# Designing a minibinder against a bacterial HEPN domain protein

A leucine projects from a glycine-rich loop of the target, a bacterial HEPN domain-containing protein, beside a helical surface where charged residues surround a hydrophobic patch. The starting design was a 74-residue, three-helix minibinder lying across both features. All structures and binding outcomes here were computed, and none was measured.

Target sequence: MKEFAATEWQRALRTLASGSQLVDTDPDSAASRAYYAAFHALTALFALRGQTFSKHSALRGALHRELIKTGQWSADIGRSYDFLIDMRETGDYGGLISVSQNDAGMALAKAESIIEAVKQYCPEFA

Starting binder: MSLSPEEAEAYYKEARAQLRRRLRILDFYIEEGANPRAREDKREIEAALAKLGGPPDDYREIAEAAAELFERLR

The predicted pose of the binder on its target:
């Protein structure tokens, strides 16, 4: 579990860095990378707690139930993760509304905030 | 563009889903105090959703209006 968590943590950091390079040239992909960076960071956190998930919605549920509704994290973090879900869905739909450069920048900023919250919560990642 | 009823219905449902997702994003921006255009963009999307209305009697006209609005939002 510690080894899996460390692998997921490093993937979060790498994915964030990758997304940051795409903001100007491919904002849709940048937003998708921002979501996955936050997803991997949260996966690492819950893995240290002995929890793994087969569905993205289960991870989201655990975030809200165990960290937000308990008051351990600000509701802003939950709103930020839900915003990232919407950004990934916008970037994945090939069509009518796409991710702007401003959207992608905000998505990366919120992914970075979630990664920082995980880092503060998990001394293993400091 | 001439669309079958089935094609128009699918486009209508997809257009509504995308517009509603953008409304959630704009509400996030409004709460953050970010993106000074968010309130104006929200009003435009709310107007577009009102044009799409409920179950359409003429999916073709509604689908064409939605496509035009999406192009302006891009």
């Amino acid at each position: 579990m510690k080894e899996f968590a460390a692998t997921e943590w490093q993937r979060a950091l790498r994915t964030l860095a990758s997304g940051s390079q795409l903001v100007d040239t491919d904002p849709d992909s940048a937003a998708s990378r921002a979501y996955y960076a936050a997803f991997h960071a949260l996966t690492a956190l819950f893995a240290l707690r002995g929890q793994t998930f087969s569905k993205h919605s289960a991870l989201r549920g655990a975030l809200h139930r165990e960290l937000i509704k308990t008051g351990q994290w600000s509701a802003d973090i939950g709103r930020s993760y839900d915003f990232l879900i919407d950004m990934r869905e916008t970037g994945d739909y090939g069509g009518l509304i796409s991710v702007s450069q401003n959207d992608a920048g905000m998505a990366l900023a919120k992914a970075e905030s979630i990664i920082e919250a995980v880092k503060q919560y998990c001394p293993e990642f400091a | 563009m001439s669309l079958s009823p089935e094609e128009a219905e699918a486009y209508y449902k997809e257009a509504r889903a995308q517009l509603r997702r953008r409304l959630r994003i704009l509400d996030f921006y409004i709460e953050e105090g970010a993106n000074p255009r968010a309130r104006e963009d929200k009003r435009e999307i709310e107007a577009a959703l009102a044009k799409l209305g409920g179950p359409p009697d003429d999916y073709r006209e509604i689908a064409e209006a939605a496509a035009e609005l999406f192009e302006r939002l891009r």

Below, residues numbered up to 74 are the binder's, and those from 79 upward are the target's. The starting design served as the first running best.

## Helix 1 across the site

The mutant Y29R/E32Q/L73I had much weaker predicted binding than the running best. Y29 had rested on target F83 and M106 and hydrogen-bonded to D103; arginine formed a salt bridge with D103 but gave up the packing. Q32 traded salt bridges with R79 and K110 for a hydrogen bond to K110, while I73 only grazed I97.

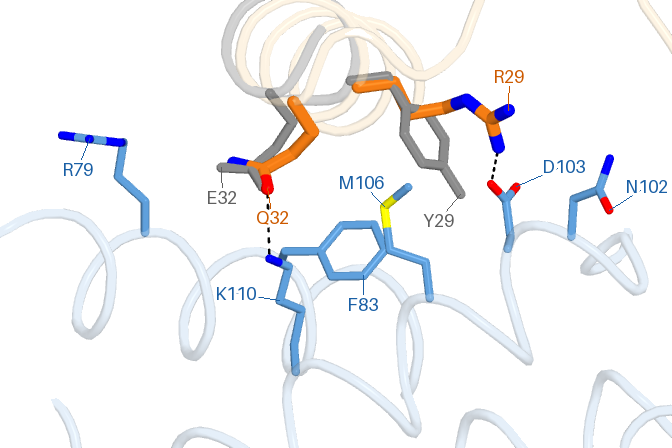
Y29R/E32Q near target R79, F83, D103, M106 and K110, with old side chains gray, new ones orange and target residues blue. In every panel, a dashed line is a polar contact in that particular model; some don't hold up in repeat predictions, and the text doesn't count them.

With E14R/R22L/R24M/F28L, computed binding fell sharply, and the binder could not be placed reliably. The replacements removed the arginines that paired with target D103 and D86, along with the F28 ring that lay against F83 and its neighbors, probably costing both charge pairing and fit.

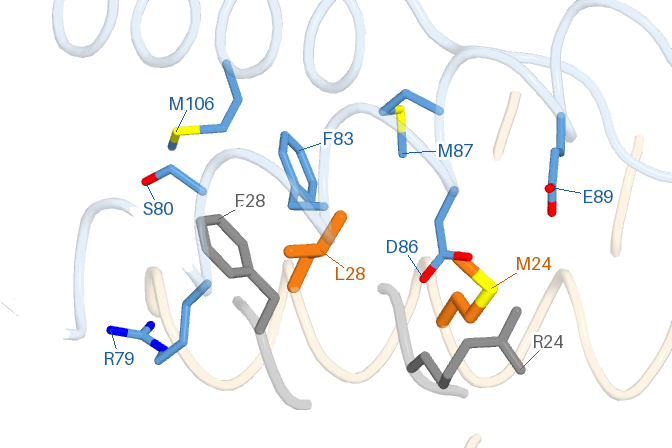
F28L/R24M overlaid on the earlier pose, near target F83 and D86.

Q18L/R24P/R74L was expected to be a far weaker binder. L18 touched Y93, L96 and I97 but could not make glutamine's hydrogen bond to the I97 backbone, and L74 shifted from L96 to I97 and S98. P24 lost the D86 salt bridge and may also have strained helix 1.

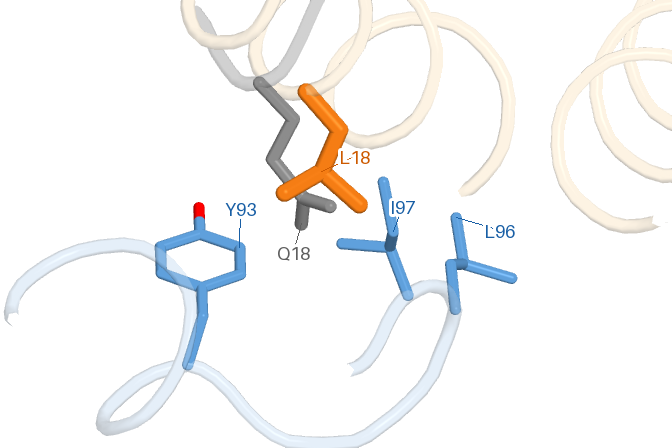
Q18L beside target Y93, L96 and I97.

Predicted binding was weaker for E14M/R21Y/F70M. Y21 stayed against D86 and E89 and reached Y93, but lost the hydrogen bond to T90. Both methionines touched L96, so the likelier cost was the missing arginine over an acidic surface.

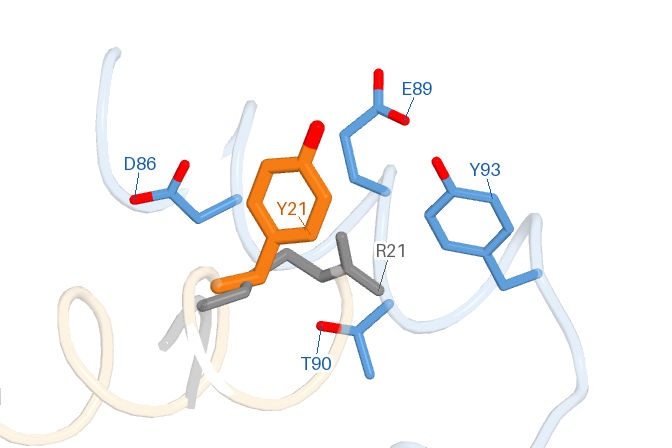
R21Y among target D86, E89, T90 and Y93.

R21Y/R22V/Y29A sent computed binding far down and left the binder's position uncertain. R22 and Y29 had both engaged target D103, and R21 had bonded to T90, so the loss of these polar links was a plausible cause.

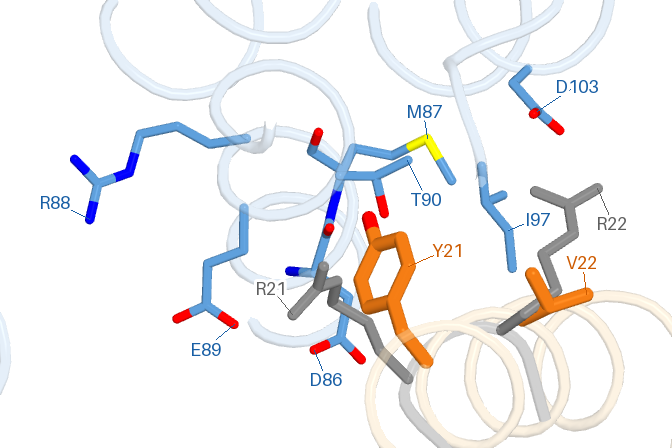
R21Y/R22V overlaid on the earlier pose, near target T90, I97 and D103.

Computed binding went down with Y11D/E14M/R21K/E31Q. D11 lost tyrosine's contact with L96, and M14 found no lasting partner. K21 kept its charge but not the T90 hydrogen bond, while Q31 reduced a salt bridge with R79 to a hydrogen bond. The unchanged Q18 also lost its bond to the I97 backbone.

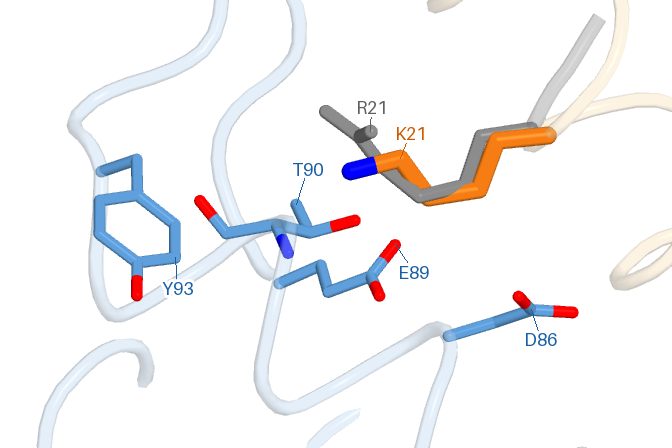
R21K beside target D86, E89 and T90.

## The hydrophobic patch and its flanks

R24N/F28Q/R74W gave much weaker predicted binding. F28 had spanned R79, S80, F83, M106 and K110; glutamine reached only R79 and F83, though it bonded to the R79 backbone. N24 held D86 by a hydrogen bond instead of a salt bridge, and W74 moved to I97. A polar amide probably covered the patch less well than a ring.

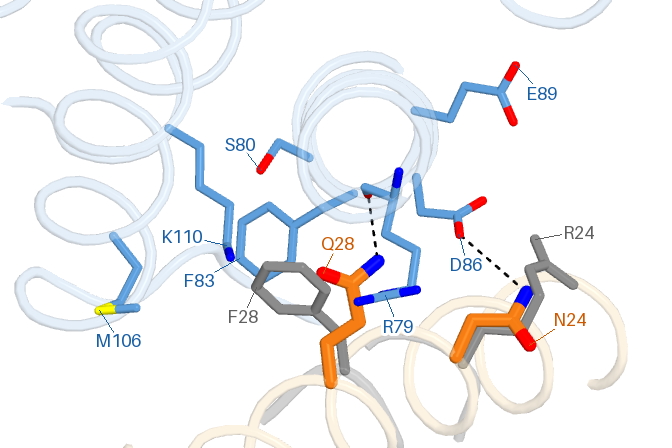
F28Q/R24N with target R79, F83, D86 and M106.

Q18W/I25R/Y29S was expected to be a much weaker binder, and no dependable arrangement emerged. I25 had sat against D86 and M87, where a long, charged arginine may have fitted poorly. The mutant also lacked the Y29 ring and the Q18 amide that had bonded to the target loop.

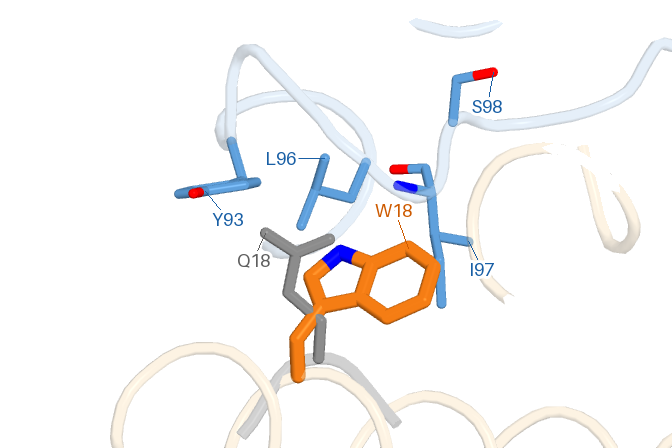
Q18W overlaid on the earlier pose, beside target Y93, L96 and I97.

For Y11W/E14S/Q18R/R24K, predicted binding was weaker. R18 bonded to the backbone of Y93 and G94 instead of I97, W11 stayed on L96, and S14 brushed it. K24 lost the D86 salt bridge, suggesting that positive charge alone did not reproduce arginine's reach.

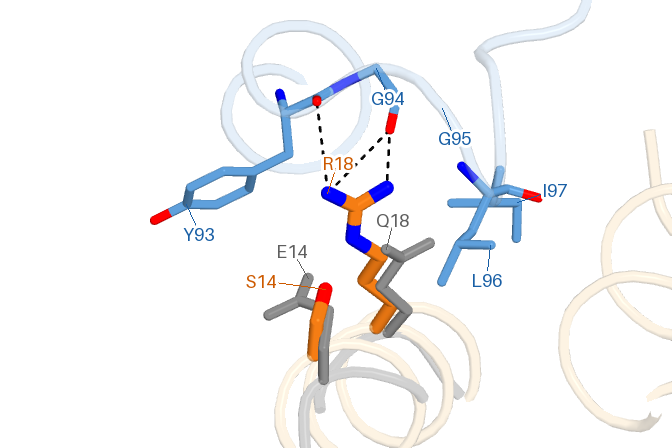
Q18R/E14S along target Y93, G94, L96 and I97.

Computed binding dropped steeply with Q18V/R22H/I25L/F28L, leaving no trustworthy model of the complex. The leucines kept the center hydrophobic but changed its shape, while the side chains that had bonded to the I97 backbone and D103 were gone. Their separate effects could not be resolved.

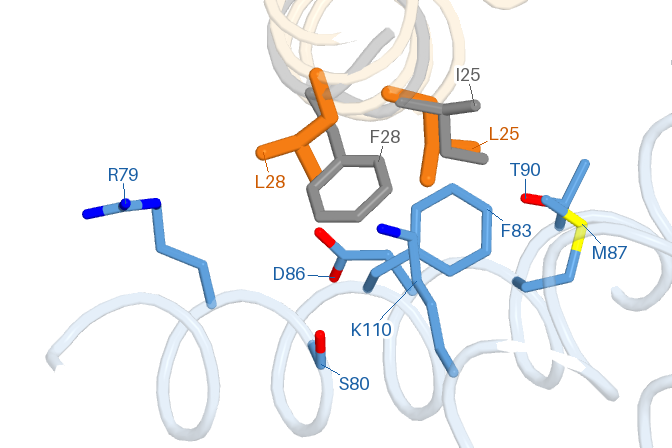
F28L/I25L near target F83, D86 and M87.

R21Y/F28Y/Y29W had far weaker predicted binding and could not be positioned with confidence. Enlarging both rings that had met F83 may have crowded the patch, although R21Y also removed the charge facing D86 and E89.

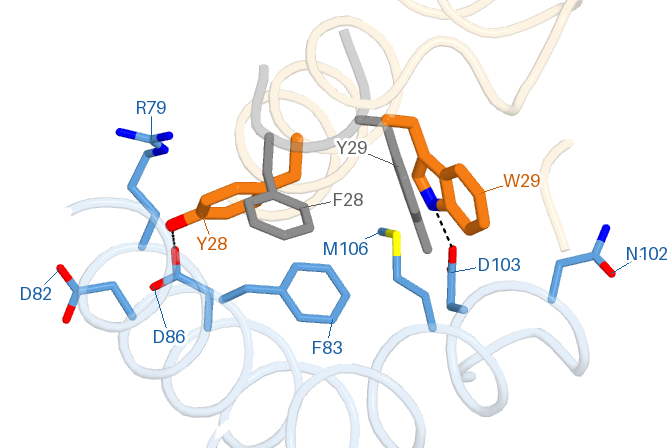
F28Y/Y29W near target F83, D103 and M106.

E14Y/I25V/E32N was expected to be a weaker binder. Y14 gained contact with L96 and a bond to the G94 backbone, and V25 kept M87 while exchanging D86 for F83. N32 retained only a hydrogen bond to K110, so the lost salt bridges with R79 and K110 may have outweighed the gains.

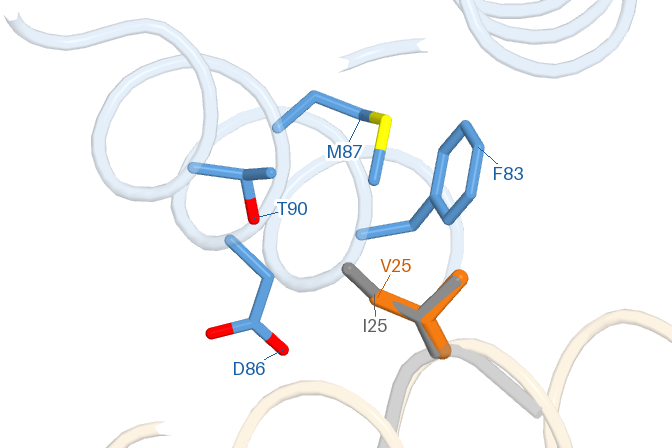
I25V among target F83, D86 and M87.

With Q18F/R22N/I25R, computed binding went far down and the docking became uncertain. Arginine again replaced the isoleucine next to M87, this time alongside the loss of the Q18 backbone bond and the R22 salt bridge to D103. Any of these could have contributed.

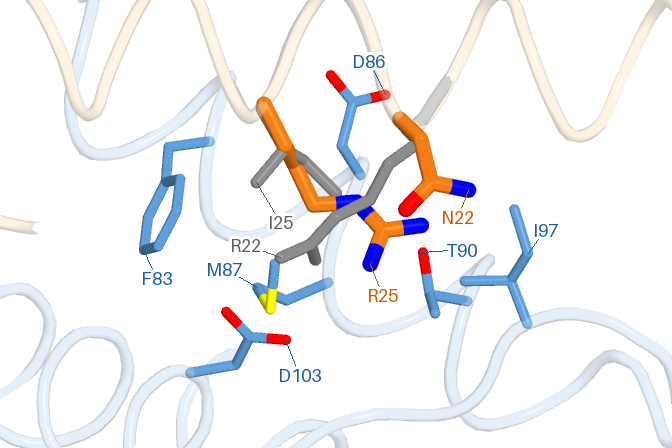
I25R/R22N overlaid on the earlier pose, near target M87, I97 and D103.

Predicted binding was much weaker for A17K/Y29R/R74L, with no reliable placement. A17 had made no lasting contact, R74 had leaned on L96, and Y29 had covered F83 and M106. Both mutants containing Y29R fared badly, which suggested a role for the ring without isolating it.

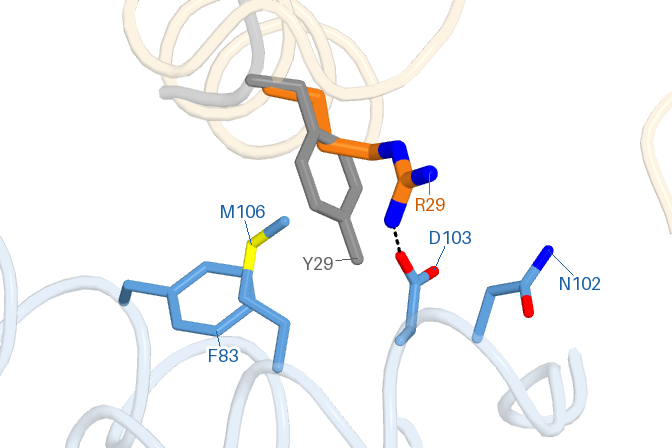
Y29R beside target F83, D103 and M106.

## The target loop and the interface rim

E14R/Q18E/D27R had stronger predicted binding and became the running best. Whereas Q18 had bonded to the I97 backbone, E18 bonded to the backbone of G95, L96 and I97. A carboxylate accepts hydrogen bonds on both oxygens, which suits a run of backbone NH groups. R14 settled against L96, and R27 made no lasting contact. E18 offered the clearest explanation, though it was not tested alone, and all three replacements were carried forward.

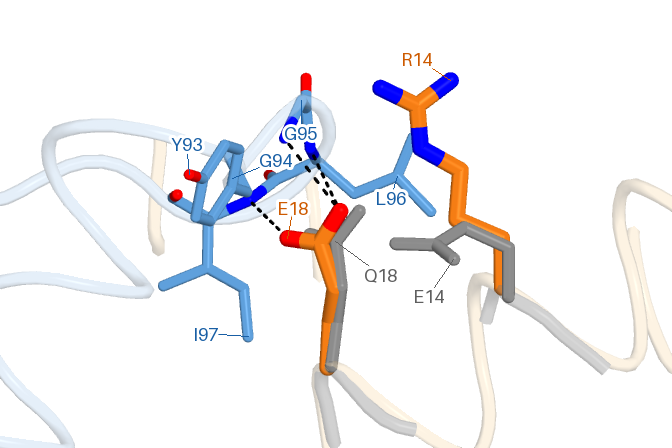
Q18E/E14R along target G94, G95, L96 and I97.

Adding Y12R/D41T/P55S/R74D raised computed binding, and this mutant became the running best. None of the new side chains held a steady target contact, and D74 gave up a bond that R74 had been making to the G95 backbone. Elsewhere, R21 gained a salt bridge with E89 and R37 reached M106 and the N102 backbone, while Y11 and R14 left L96. The effect may have been indirect; the contacts did not show which replacement caused it.

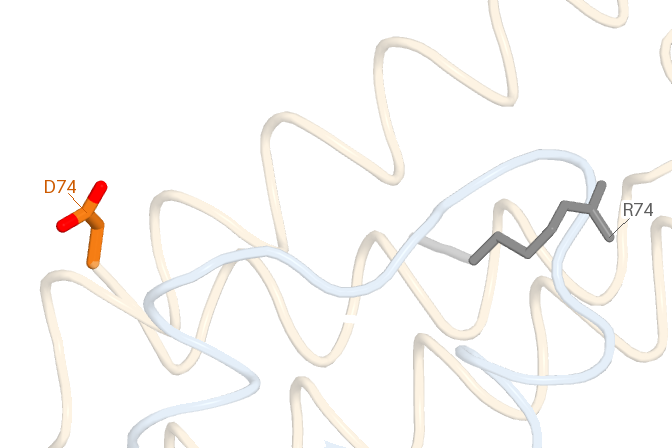
R74D with the old binder overlaid on the new pose and no target residue close enough to draw.

Against this running best, E18D/R24S/E32Q/E40N was expected to be a far weaker binder. D18 kept the charge but bonded only to the L96 backbone, probably because it was too short to span the loop. S24 and Q32 exchanged salt bridges for hydrogen bonds, and N40 lost glutamate's bonds to S100 and N102.

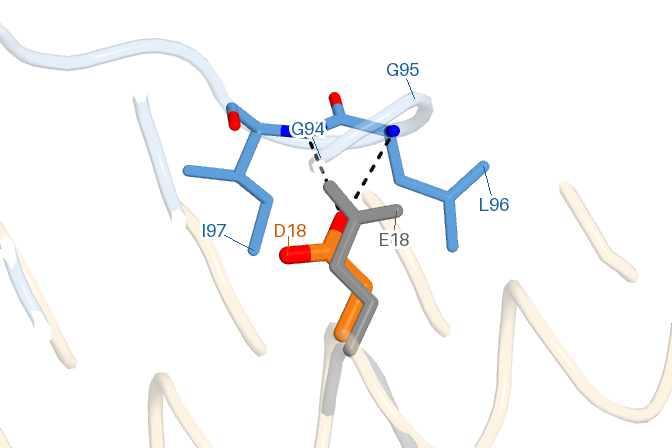
E18D beside target G95, L96 and I97.

Computed binding went down for F28A/E32K/R37M. A28 still touched F83 but no longer R79 or K110, and K32 put a positive charge where glutamate had paired with those same basic residues. M37 stayed against M106 but lost the bond to the N102 backbone.

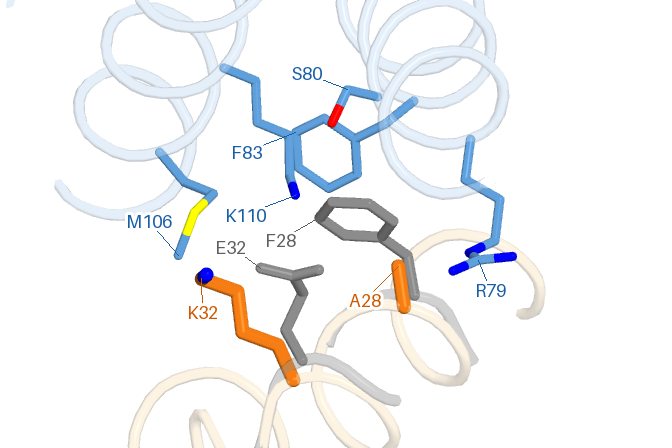
F28A/E32K near target R79, F83 and K110.

R22K/R24Y/F28Y/E31Y gave much weaker predicted binding and an unresolved docking. Tyrosines removed the charges that had paired with D86 and R79 and added a hydroxyl to the ring over F83. Lysine may also have matched D103 less well than arginine had.

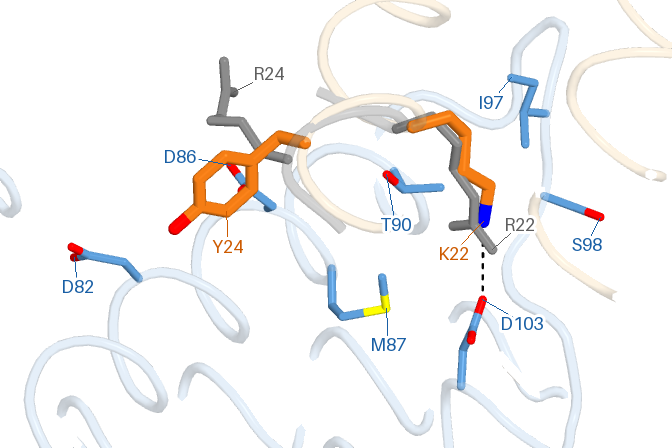
R22K/R24Y near target D86, I97 and D103.

## The whole interface

The best design overall carried Y12R/E14R/Q18E/D27R/D41T/P55S/R74D. Its predicted binding was much stronger than that of the start, and its interface was modelled with confidence.

Final binder: MSLSPEEAEAYRKRARAELRRRLRILRFYIEEGANPRARETKREIEAALAKLGGSPDDYREIAEAAAELFERLD

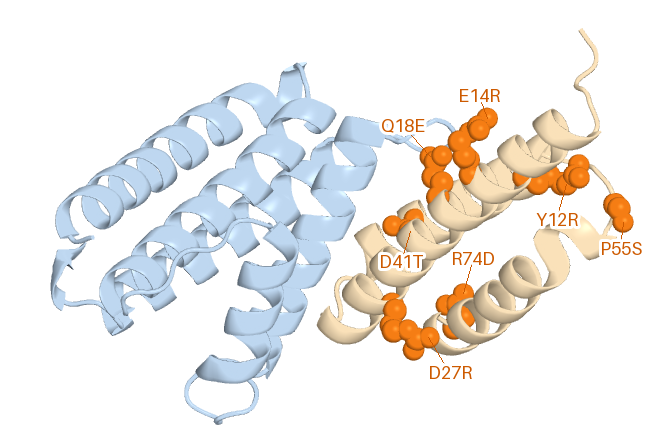
The final complex, with the target pale blue, the binder pale orange and side chains that differ from the start as orange spheres.

Because every mutant combined replacements, the preferences at single positions remained inferences. At the target loop, the predictions favored glutamate at binder position 18, long enough to engage the backbone from G95 to I97. Over the F83, M87 and M106 patch, they favored the hydrophobic I25 and the rings of F28 and Y29.

Around that patch, they favored matched charges: arginines at 21, 22 and 24 facing target E89, D103 and D86, and glutamates at 31 and 32 facing the basic R79 and K110 edge. Helix 2 added polar contacts through R37 and E40 near N102, with E44, A48 and L52 against the loop.

The predictions disfavored mutants that shortened E18, put a charge at 25, replaced either central ring, introduced proline into helix 1, or neutralized or reversed the rim charges. Even mutants that substituted lysine for an interface arginine were expected to bind more weakly.